Target, a bacterial TLP18.3/Psb32/MOLO-1 phosphatase superfamily protein (possibly one domain of it): MEWSVRQGAPAELWQALVREAAARVGEPLDEPRESYLVFVLLRHQRDEQLLARTQALEWLHAQALPGSERSDALRDVGDRCLLIAGLYPGLAERRRVSVDYFIELGRGAYLGVAEAGRSGYATLFERLAGSYRELVRTLRAVRREAAFDLLEPASAARH

Starting binder, a 123-residue nanobody: QVQLVESGGGLVQAGGSLRLSCAASGFTLSDYDSGWYRQAPGKEREFVAAIISIDGDTYYADSVKGRFTISRDNAKNTVYLQMNSLKPEDTAVYYCAVNALRVGDDTSLLMYWGQGTQVTVSS

Folding the sequences together gives this model.
């Protein structure tokens, strides 16, 4: 069965790919982090913001937002940086930016979410931030195993 | 210690100009993303301008585009906000802030904020 990132893949496909990739890189994910990574993949499959916006600017905009809006904006920055560093490192190269820049920004964004969150939510995002590089490695392994149409970004051909 | 100190605020007539300064110490400012924010009494804090460390690109809120310019002087470790054609609605406390991802030895993400400088534009 082949799926397109632009058309959406079922959650079961992403979960299988993530679980196999995490095991293959020697860093199996606990259920909360596996589920969150699958959620990121489902939520951002067709996210045009990966190409249209500087994630550092989105981080700075978030600092002017109140309460839960700030946390949601930071979470989106963390999610997008994770996808860029893991699935689309060519976006960093086109902007002449190291992948490590996105890793640092995304890790920091997740720490910002944790700082504002309640006990269980804060714990999840602290763990996501603390294992951010492992999540990136897992996504890179997913990238190597996925069908071509799962990973073609919608706007890569439309500069 | 990491520190941001704003200066240059004051009272100015509508149509006038001010230049705000934000001097950084304890870290190299040009390695970090910097922004200016403002907050008027009884209102939410508002993004004003940013300069992105990687490429030096600048961004502005729509309300200040064409009137305000953010810039950086690396030799002085200072970021500036040049404010021209000031209007009474620009009256606020102005804050500089930096993304502190790489400041200090802690991996925790912080935004470091200055203490703020008052800008008052009289009609």
């Amino acid at each position: 069965m082949e799926w397109s990132v632009r058309q959406g893949a079922p959650a079961e496909l992403w979960q299988a790919l993530v679980r196999e990739a995490a095991a293959r890189v020697g860093e199996p994910l606990d259920e909360p982090r596996e589920s969150y990574l699958v959620f990121v993949l489902l939520r951002h499959q067709r996210d045009e913001q990966l190409l249209a916006r500087t994630q550092a600017l989105e981080w700075l905009h978030a600092q002017a937002l109140p309460g839960s809006e700030r946390s949601d904006a930071l979470r989106d920055v963390g999610d997008r940086c994770l996808l860029i560093a893991g699935l689309y490192p060519g976006l960093a190269e086109r902007r002449r930016v190291s992948v490590d820049y996105f890793i640092e920004l995304g890790r920091g964004a997740y720490l910002g979410v944790a700082e504002a969150g309640r006990s269980g939510y804060a714990t999840l995002f602290e763990r996501l931030a603390g294992s951010y590089r492992e999540l990136v490695r897992t996504l890179r392994a997913v990238r190597r195993e996925a069908a071509f149409d799962l990973l073609e970004p919608a706007s890569a051909a439309r500069h | 210690q990491v520190q941001l100190v704003e200066s240059g605020g004051g009272l100015v007539q509508a149509g006038g100009s001010l230049r705000l300064s934000c001097a950084a110490s304890g870290f190299t400012l040009s390695d970090y993303d910097s922004g200016w924010y403002r907050q008027a009494p009884g209102k939410e804090r508002e993004f004003v301008a940013a300069i992105i460390s990687i490429d030096g690109d600048t961004y502005y809120a729509d309300s200040v585009k064409g009137r305000f310019t953010i810039s950086r002087d690396n030799a002085k470790n200072t970021v500036y906000l040049q404010m021209n054609s000031l209007k009474p609605e620009d009256t606020a406390v102005y804050y500089c802030a930096v993304n502190a991802l790489r400041v200090g030895d802690d991996t925790s993400l912080l935004m470091y904020w200055g203490q703020g400088t008052q800008v008052t534009v009289s009609s």

Numbering is sequential along each chain, not an antibody scheme. Everything below, structures and outcomes alike, comes from computational prediction; nothing was measured in an assay.

The modelled site on the target is mostly helical. One part runs from T54 to P66, with L57, W59, L60 and Q63 offering greasy and aromatic surface. The other runs from R95 to L111 and mixes Y101 and L105 with charged E104 and R107. In the starting pose, CDR1 and CDR2 covered A56, L57, V97 and Y101: D33 hydrogen-bonded to Y101, while I52, I54 and Y59 made nonpolar contacts. CDR3 reached W59, E104 and L105 through N99, L101, R102 and M111. Framework residues Y37, E44, R45, F47 and W113 lined the edge from L60 to P66.

## Variant 1: L109S

This substitution sat late in CDR3, where the binder's L109 had no steady contact with the target. The variant was predicted to associate more readily than the starting design, and it became the running best. S109 had no steady target contact either, so the contacts don't explain the gain. Serine is smaller and more polar than leucine, which may suit an exposed loop position better.

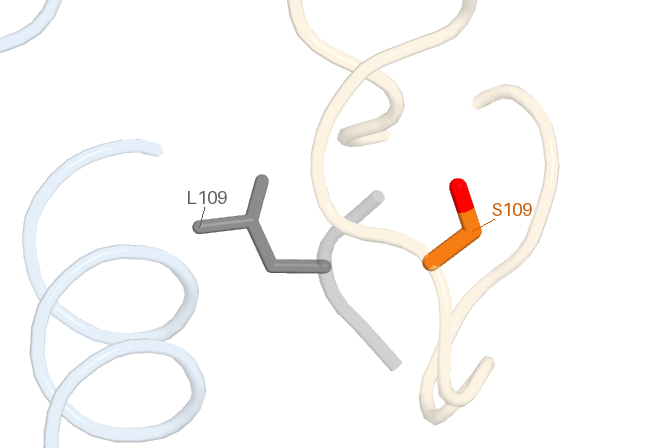
Close-up of L109S, with the old binder laid onto the new pose, the old side chain in gray and the new one in orange; no target residue (blue in these views) is close enough to be drawn. These views use one predicted model apiece and draw its polar contacts as dashes; some don't hold up in repeat predictions, and the text doesn't count them.

## Variant 2: I54Y with S108P

I54 in CDR2 packed against the target's V97 and Y101. S108 in CDR3 made only a marginal contact with E115. The sequence containing both substitutions was predicted to bind the target more tightly, so both were carried forward. Y54 kept the same two neighbors, and P108 now grazed L111 instead of E115. An aromatic ring plausibly suits V97 and Y101 at least as well as isoleucine did, but the pair was tested together and the credit can't be divided.

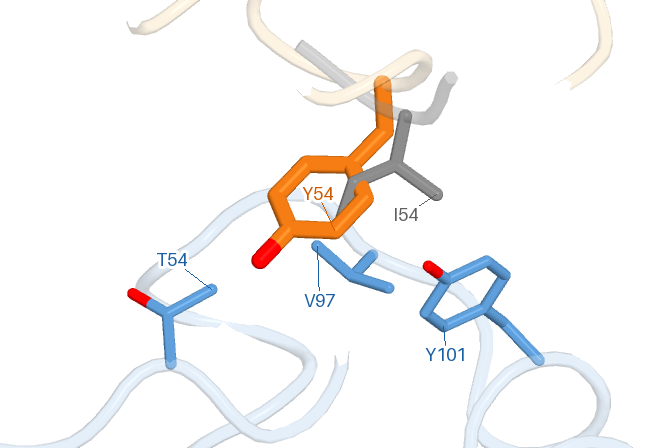
Close-up of I54Y beside target residues T54, V97 and Y101.

## Variant 3: Y54P with N99F

Y54 was the CDR2 tyrosine on V97 and Y101; N99, early in CDR3, lay against W59. Were the binder to take on both substitutions, the predicted result would be a large loss of binding. The running best stayed put. The model gave no reliable pose, so the new contacts are unknown. Proline has no ring to offer V97 and Y101, which may be part of the problem, though F99 could equally be to blame.

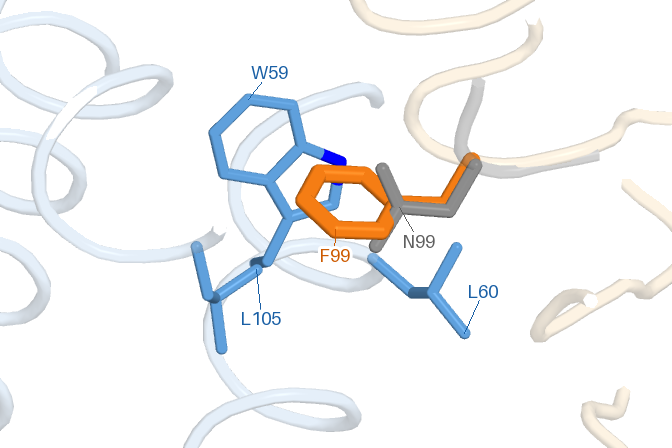
Close-up of N99F laid onto the earlier design's pose, near target residues W59, L60 and L105.

## Variant 4: D33N, I52F and Y59E

All three residues sat in the CDR1/CDR2 half of the interface. D33 hydrogen-bonded to Y101, I52 packed on A56, and Y59 covered L57 while hydrogen-bonding to T54. In this variant, recognition of the target was predicted to be far poorer, and it was dropped. No trustworthy pose came back. E59 would put a negative charge where an aromatic ring had covered a leucine, a likely cost, but the three effects can't be separated.

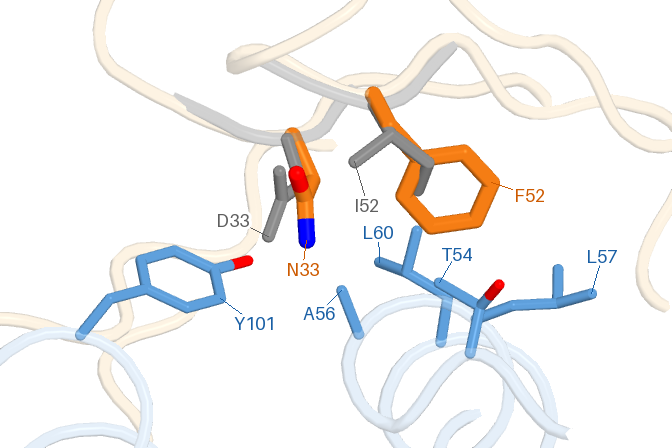
Close-up of I52F and D33N laid onto the earlier design's pose, near target residues T54, A56, L57, L60 and Y101.

## Variant 5: D106G

D106 sat in the middle of CDR3 without a steady target contact. The predicted change in binding for D106G was a decrease, clear but not drastic, so the aspartate stayed. G106 touched nothing either, but L101, elsewhere in the same loop, lost its packing on the target's L105. Glycine has no side chain and is more flexible, so the loop may have settled differently.

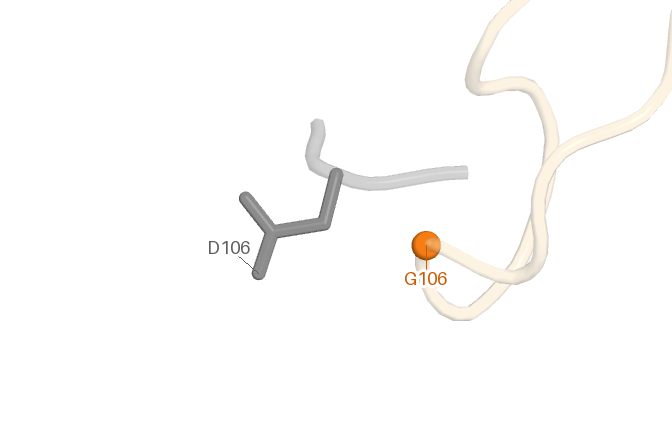
Close-up of D106G, with the old binder laid onto the new pose; no target residue is close enough to be drawn.

## Variant 6: D33N, I52Y and Y54M

This set returned to the same CDR1/CDR2 patch: D33 with its hydrogen bond to Y101, I52 against A56, and Y54 against V97 and Y101. Following these substitutions, the binder was predicted to bind the target much less tightly, and the running best was unchanged. Again there was no dependable pose to read. N33 gives up the negative charge of aspartate and M54 gives up the ring, and either could matter; the set doesn't say which.

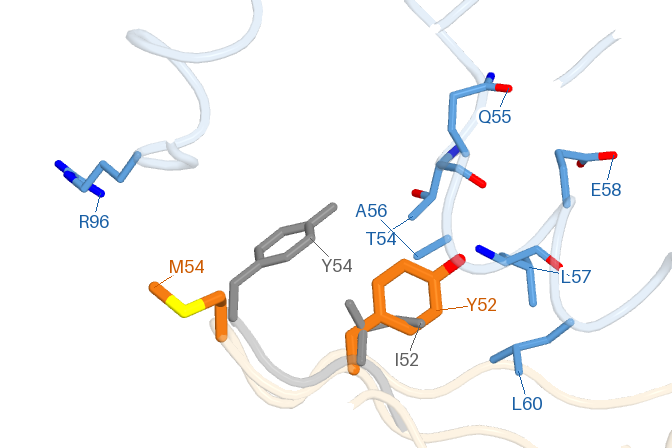
Close-up of I52Y and Y54M laid onto the earlier design's pose, near target residues T54, Q55, A56, L57, E58, L60 and R96.

## Variant 7: D33R, D105G and P108I

D33 held the hydrogen bond to Y101, D105 in CDR3 had no steady contact, and P108 brushed L111. The variant was predicted to associate far less readily than the running best, and none of its substitutions was kept. The pose was too uncertain to interpret. The most drastic swap was at 33, where a small acid became a long, positively charged side chain. That makes it a reasonable suspect, not a proven one.

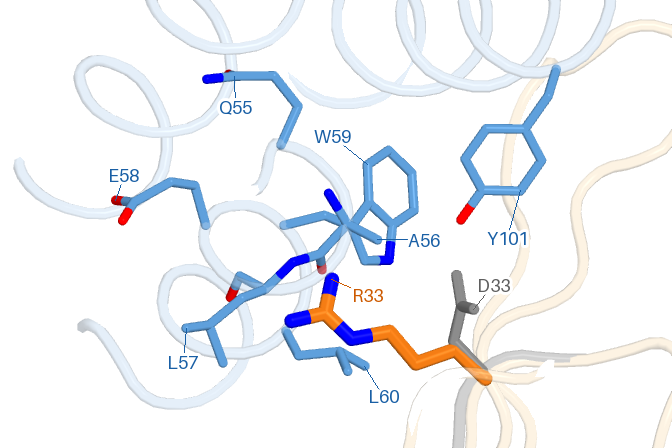
Close-up of D33R laid onto the earlier design's pose, near target residues Q55, A56, L57, E58, W59, L60 and Y101.

## Variant 8: I52H

Here I52 was changed alone. It sat in CDR2, packed on the target's A56. The sequence containing I52H was predicted to bind the target much more loosely, so isoleucine remained. No confident placement emerged, but with a single substitution the blame is clear. Histidine is a polar ring, probably a poor replacement for a purely greasy side chain against alanine.

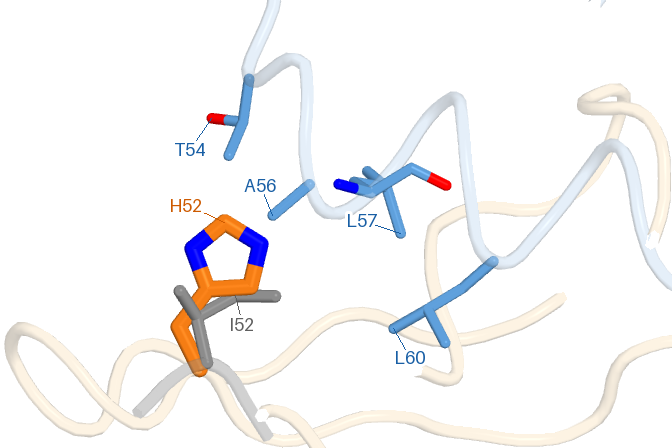
Close-up of I52H laid onto the earlier design's pose, near target residues T54, A56, L57 and L60.

## Variant 9: Y54W, Y59W and D106G

Y54 packed on V97 and Y101, Y59 packed on L57 and hydrogen-bonded to T54, and D106 had no steady contact. Were the binder to take on all three, the predicted result would be a severe loss of binding. The running best held. The new contacts couldn't be read reliably. D106G alone had cost less against this same background, so the extra damage probably involves one or both tryptophans, which are bulkier than tyrosine.

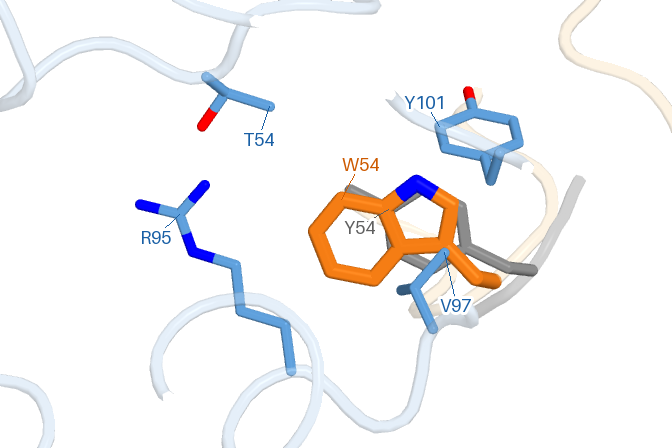
Close-up of Y54W near target residues T54, R95, V97 and Y101.

## Variant 10: L110K

L110, near the end of CDR3, packed on the target's W59, G108 and G112. In the L110K variant, recognition of the target was predicted to be better, and lysine was carried forward. K110 itself kept only a slight contact with W59. The gains came elsewhere in the loop: V103 now packed on Y101, and D106 formed a salt bridge with R107 plus a hydrogen bond to it through its own backbone. Those new contacts probably outweighed the lost leucine packing.

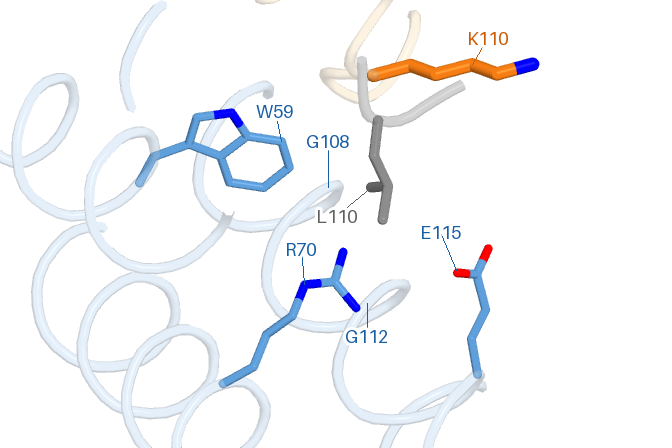
Close-up of L110K near target residues W59, R70, G108, G112 and E115.

## Variant 11: N99R with R102G

N99 packed on W59, and R102 by now made only a faint contact with E104. The predicted change in binding for the pair was a decrease, a plain one, and neither was kept. R99 actually touched more than N99 had: W59, Y101 and L105, with a hydrogen bond to Y101. I52 also gained T54 and L57. Against that, L101 lost L105, V103 lost Y101, and D106 lost its salt bridge with R107. The larger, charged R99 may have displaced the rest of the loop.

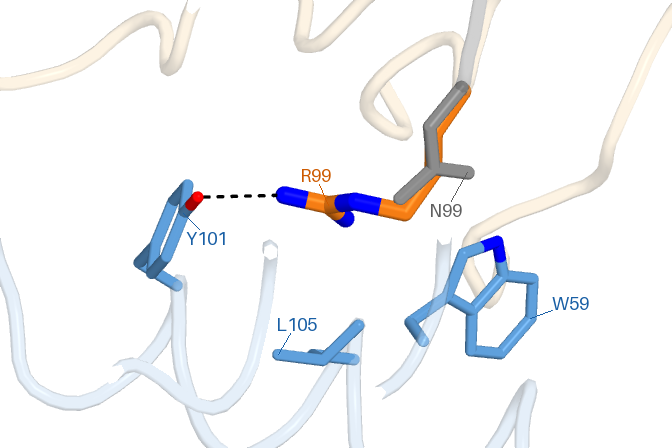
Close-up of N99R near target residues W59, Y101 and L105.

## Variant 12: D31S, D105G and D106G

D31 in CDR1 and D105 in CDR3 had no steady contacts. D106 was busy, with salt bridges to R107 and R133 and backbone hydrogen bonds to E104 and R107. Following these substitutions, the binder was predicted to bind the target more tightly, and all three were carried forward. G105 now hydrogen-bonded to E104 through its backbone, and N99 hydrogen-bonded to W59. The D106 salt bridges were gone, as were Y37's packing on L60 and Y59's bond to T54. Less negative charge near E104 may have helped, but the three weren't separated.

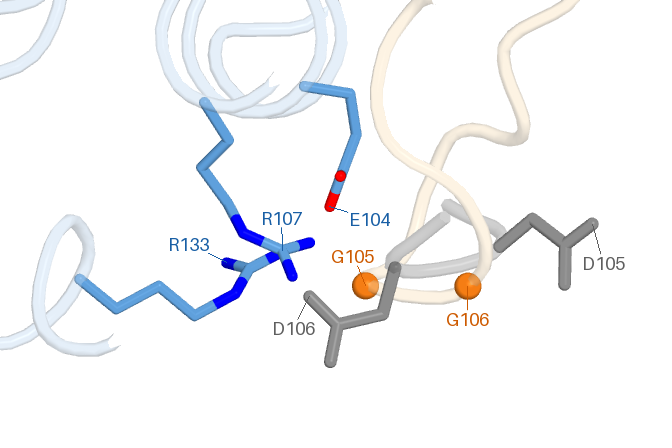
Close-up of D106G and D105G near target residues E104, R107 and R133.

## Variant 13: P108Y

P108, in CDR3, now packed on R107 and L111. The P108Y variant was predicted to associate far less readily than the running best, so proline stayed. Y108 still packed on L111 but not on R107. S109 lost its packing on L105 and its backbone-to-backbone hydrogen bond with E104, picking up only G108, and V103 came off Y101. The much larger tyrosine probably pushed the neighboring loop out of place.

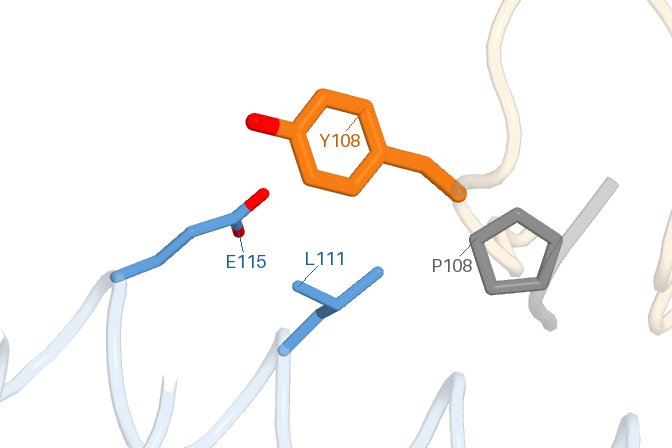
Close-up of P108Y, with the old binder laid onto the new pose, near target residues L111 and E115.

## Variant 14: V103S with M111L

V103, mid-CDR3, packed on D100 and Y101; M111, at the loop's far end, packed on W59, L60 and Q63. The sequence containing both was predicted to bind the target far more loosely, and it was set aside. S103 had no steady contact, while L111 kept W59 and Q63 but lost L60. Y37, Y54 and N99 each lost a contact too. Serine is small and polar, so it probably couldn't replace valine's greasy packing, though M111L may have contributed.

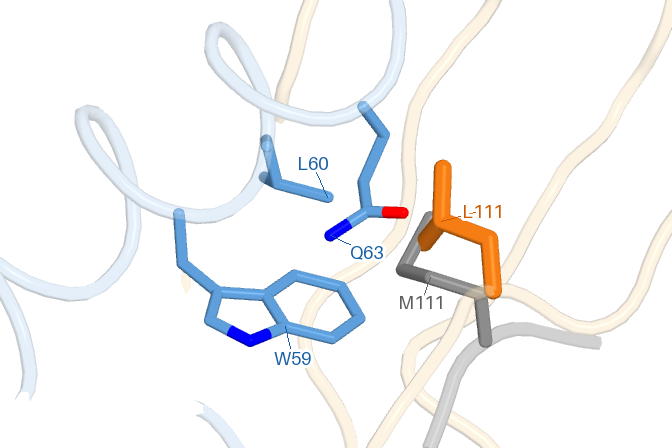
Close-up of M111L near target residues W59, L60 and Q63.

## Variant 15: G105I

G105 was the CDR3 glycine whose backbone hydrogen-bonded to E104. Were the binder to take on G105I, the predicted result would be a large loss of binding, so glycine was retained. I105 had no steady contact. L101 and V103 both came off Y101, and N99 lost its bond to W59; regained Y59–T54 bonding and new S109 packing on L111 didn't compensate. A bulky side chain probably doesn't fit the loop shape that glycine allowed.

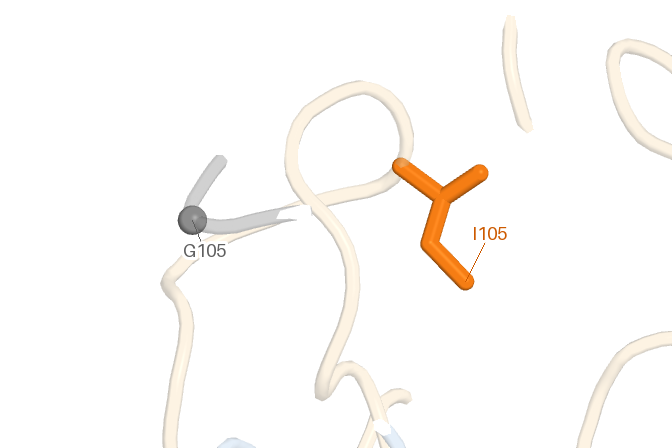
Close-up of G105I, with the old binder laid onto the new pose; no target residue is close enough to be drawn.

## Variant 16: M111I

M111 packed on W59, L60 and Q63. In the M111I variant, recognition of the target was predicted to be intact, about level with the running best, so methionine was kept. I111 held W59 and Q63 but lost L60, which Y37 picked up. S109 gained hydrogen bonds to W59 and to the backbone of L105, while N99 lost its bond to W59. Both side chains are greasy and of similar size, which fits the near-even trade.

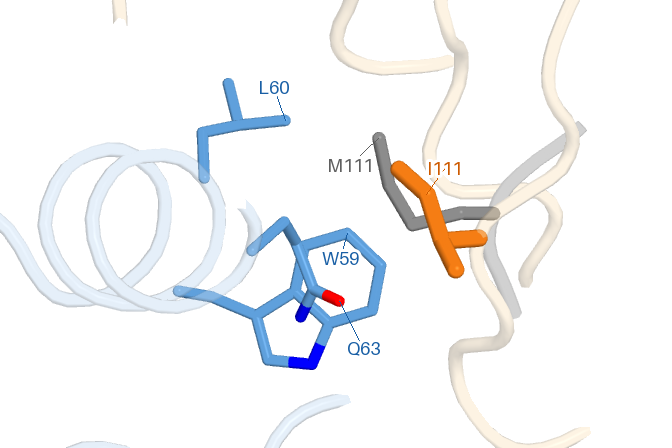
Close-up of M111I near target residues W59, L60 and Q63.

## Where it ended up

The overall best was the running best from variant 12, carrying D31S, I54Y, D105G, D106G, S108P, L109S and L110K. It was predicted to bind far better than the starting design, with a confident modelled interface.

Final binder: QVQLVESGGGLVQAGGSLRLSCAASGFTLSSYDSGWYRQAPGKEREFVAAIISYDGDTYYADSVKGRFTISRDNAKNTVYLQMNSLKPEDTAVYYCAVNALRVGGGTPSKMYWGQGTQVTVSS

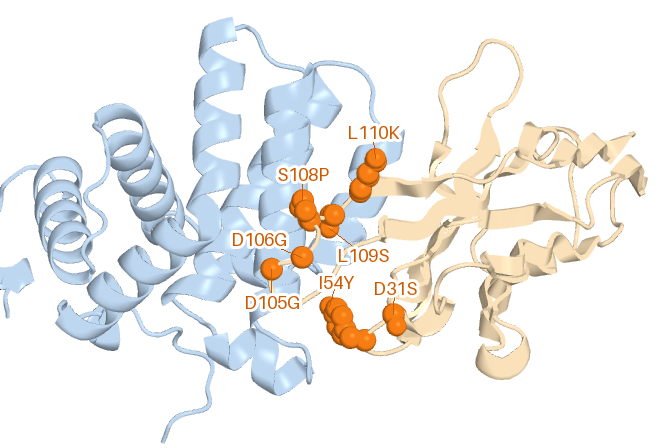
The whole final complex, with the target in pale blue, the binder in pale orange, and the side chains that differ from the start as orange spheres.

## What this target wants from a binder

The predictions favor a greasy, aromatic CDR2. Position 52 wants isoleucine against A56: histidine alone failed badly, and phenylalanine and tyrosine appeared only in failed sets. Tyrosine is the best-supported choice at 54, over R95, V97 and Y101, and at 59, over L57. Tryptophan at both, proline or methionine at 54, and glutamate at 59 all sat in failing combinations, so their individual costs are unknown. The same caution covers D33, which bonds to Y101: asparagine and arginine never appeared in a variant that held up.

In CDR3, the predictions favor a compact loop with a few greasy anchors. L101 and V103 meet Y101, and losing V103's contact accompanied several of the losses. Position 111 wants a greasy side chain over W59 and Q63, with methionine and isoleucine about equal. N99 suits W59; its replacements by phenylalanine and arginine were tested only in losing pairs. Glycine at 105 lets the backbone reach E104, and isoleucine there was costly. Proline at 108 is favored over bulky tyrosine. Lysine at 110 and serine at 109 were each favored over leucine.

Position 106 depends on context: glycine hurt alone in an earlier background, yet was part of a winning set later. Framework residues Y37, E44, F47 and W113 support the L57 to P66 edge but were never varied. Above all, avoid bulk in the middle of CDR3 and polar replacements for the greasy contacts, and judge a substitution by what the whole loop does, since extra contacts at one residue didn't guarantee a better prediction.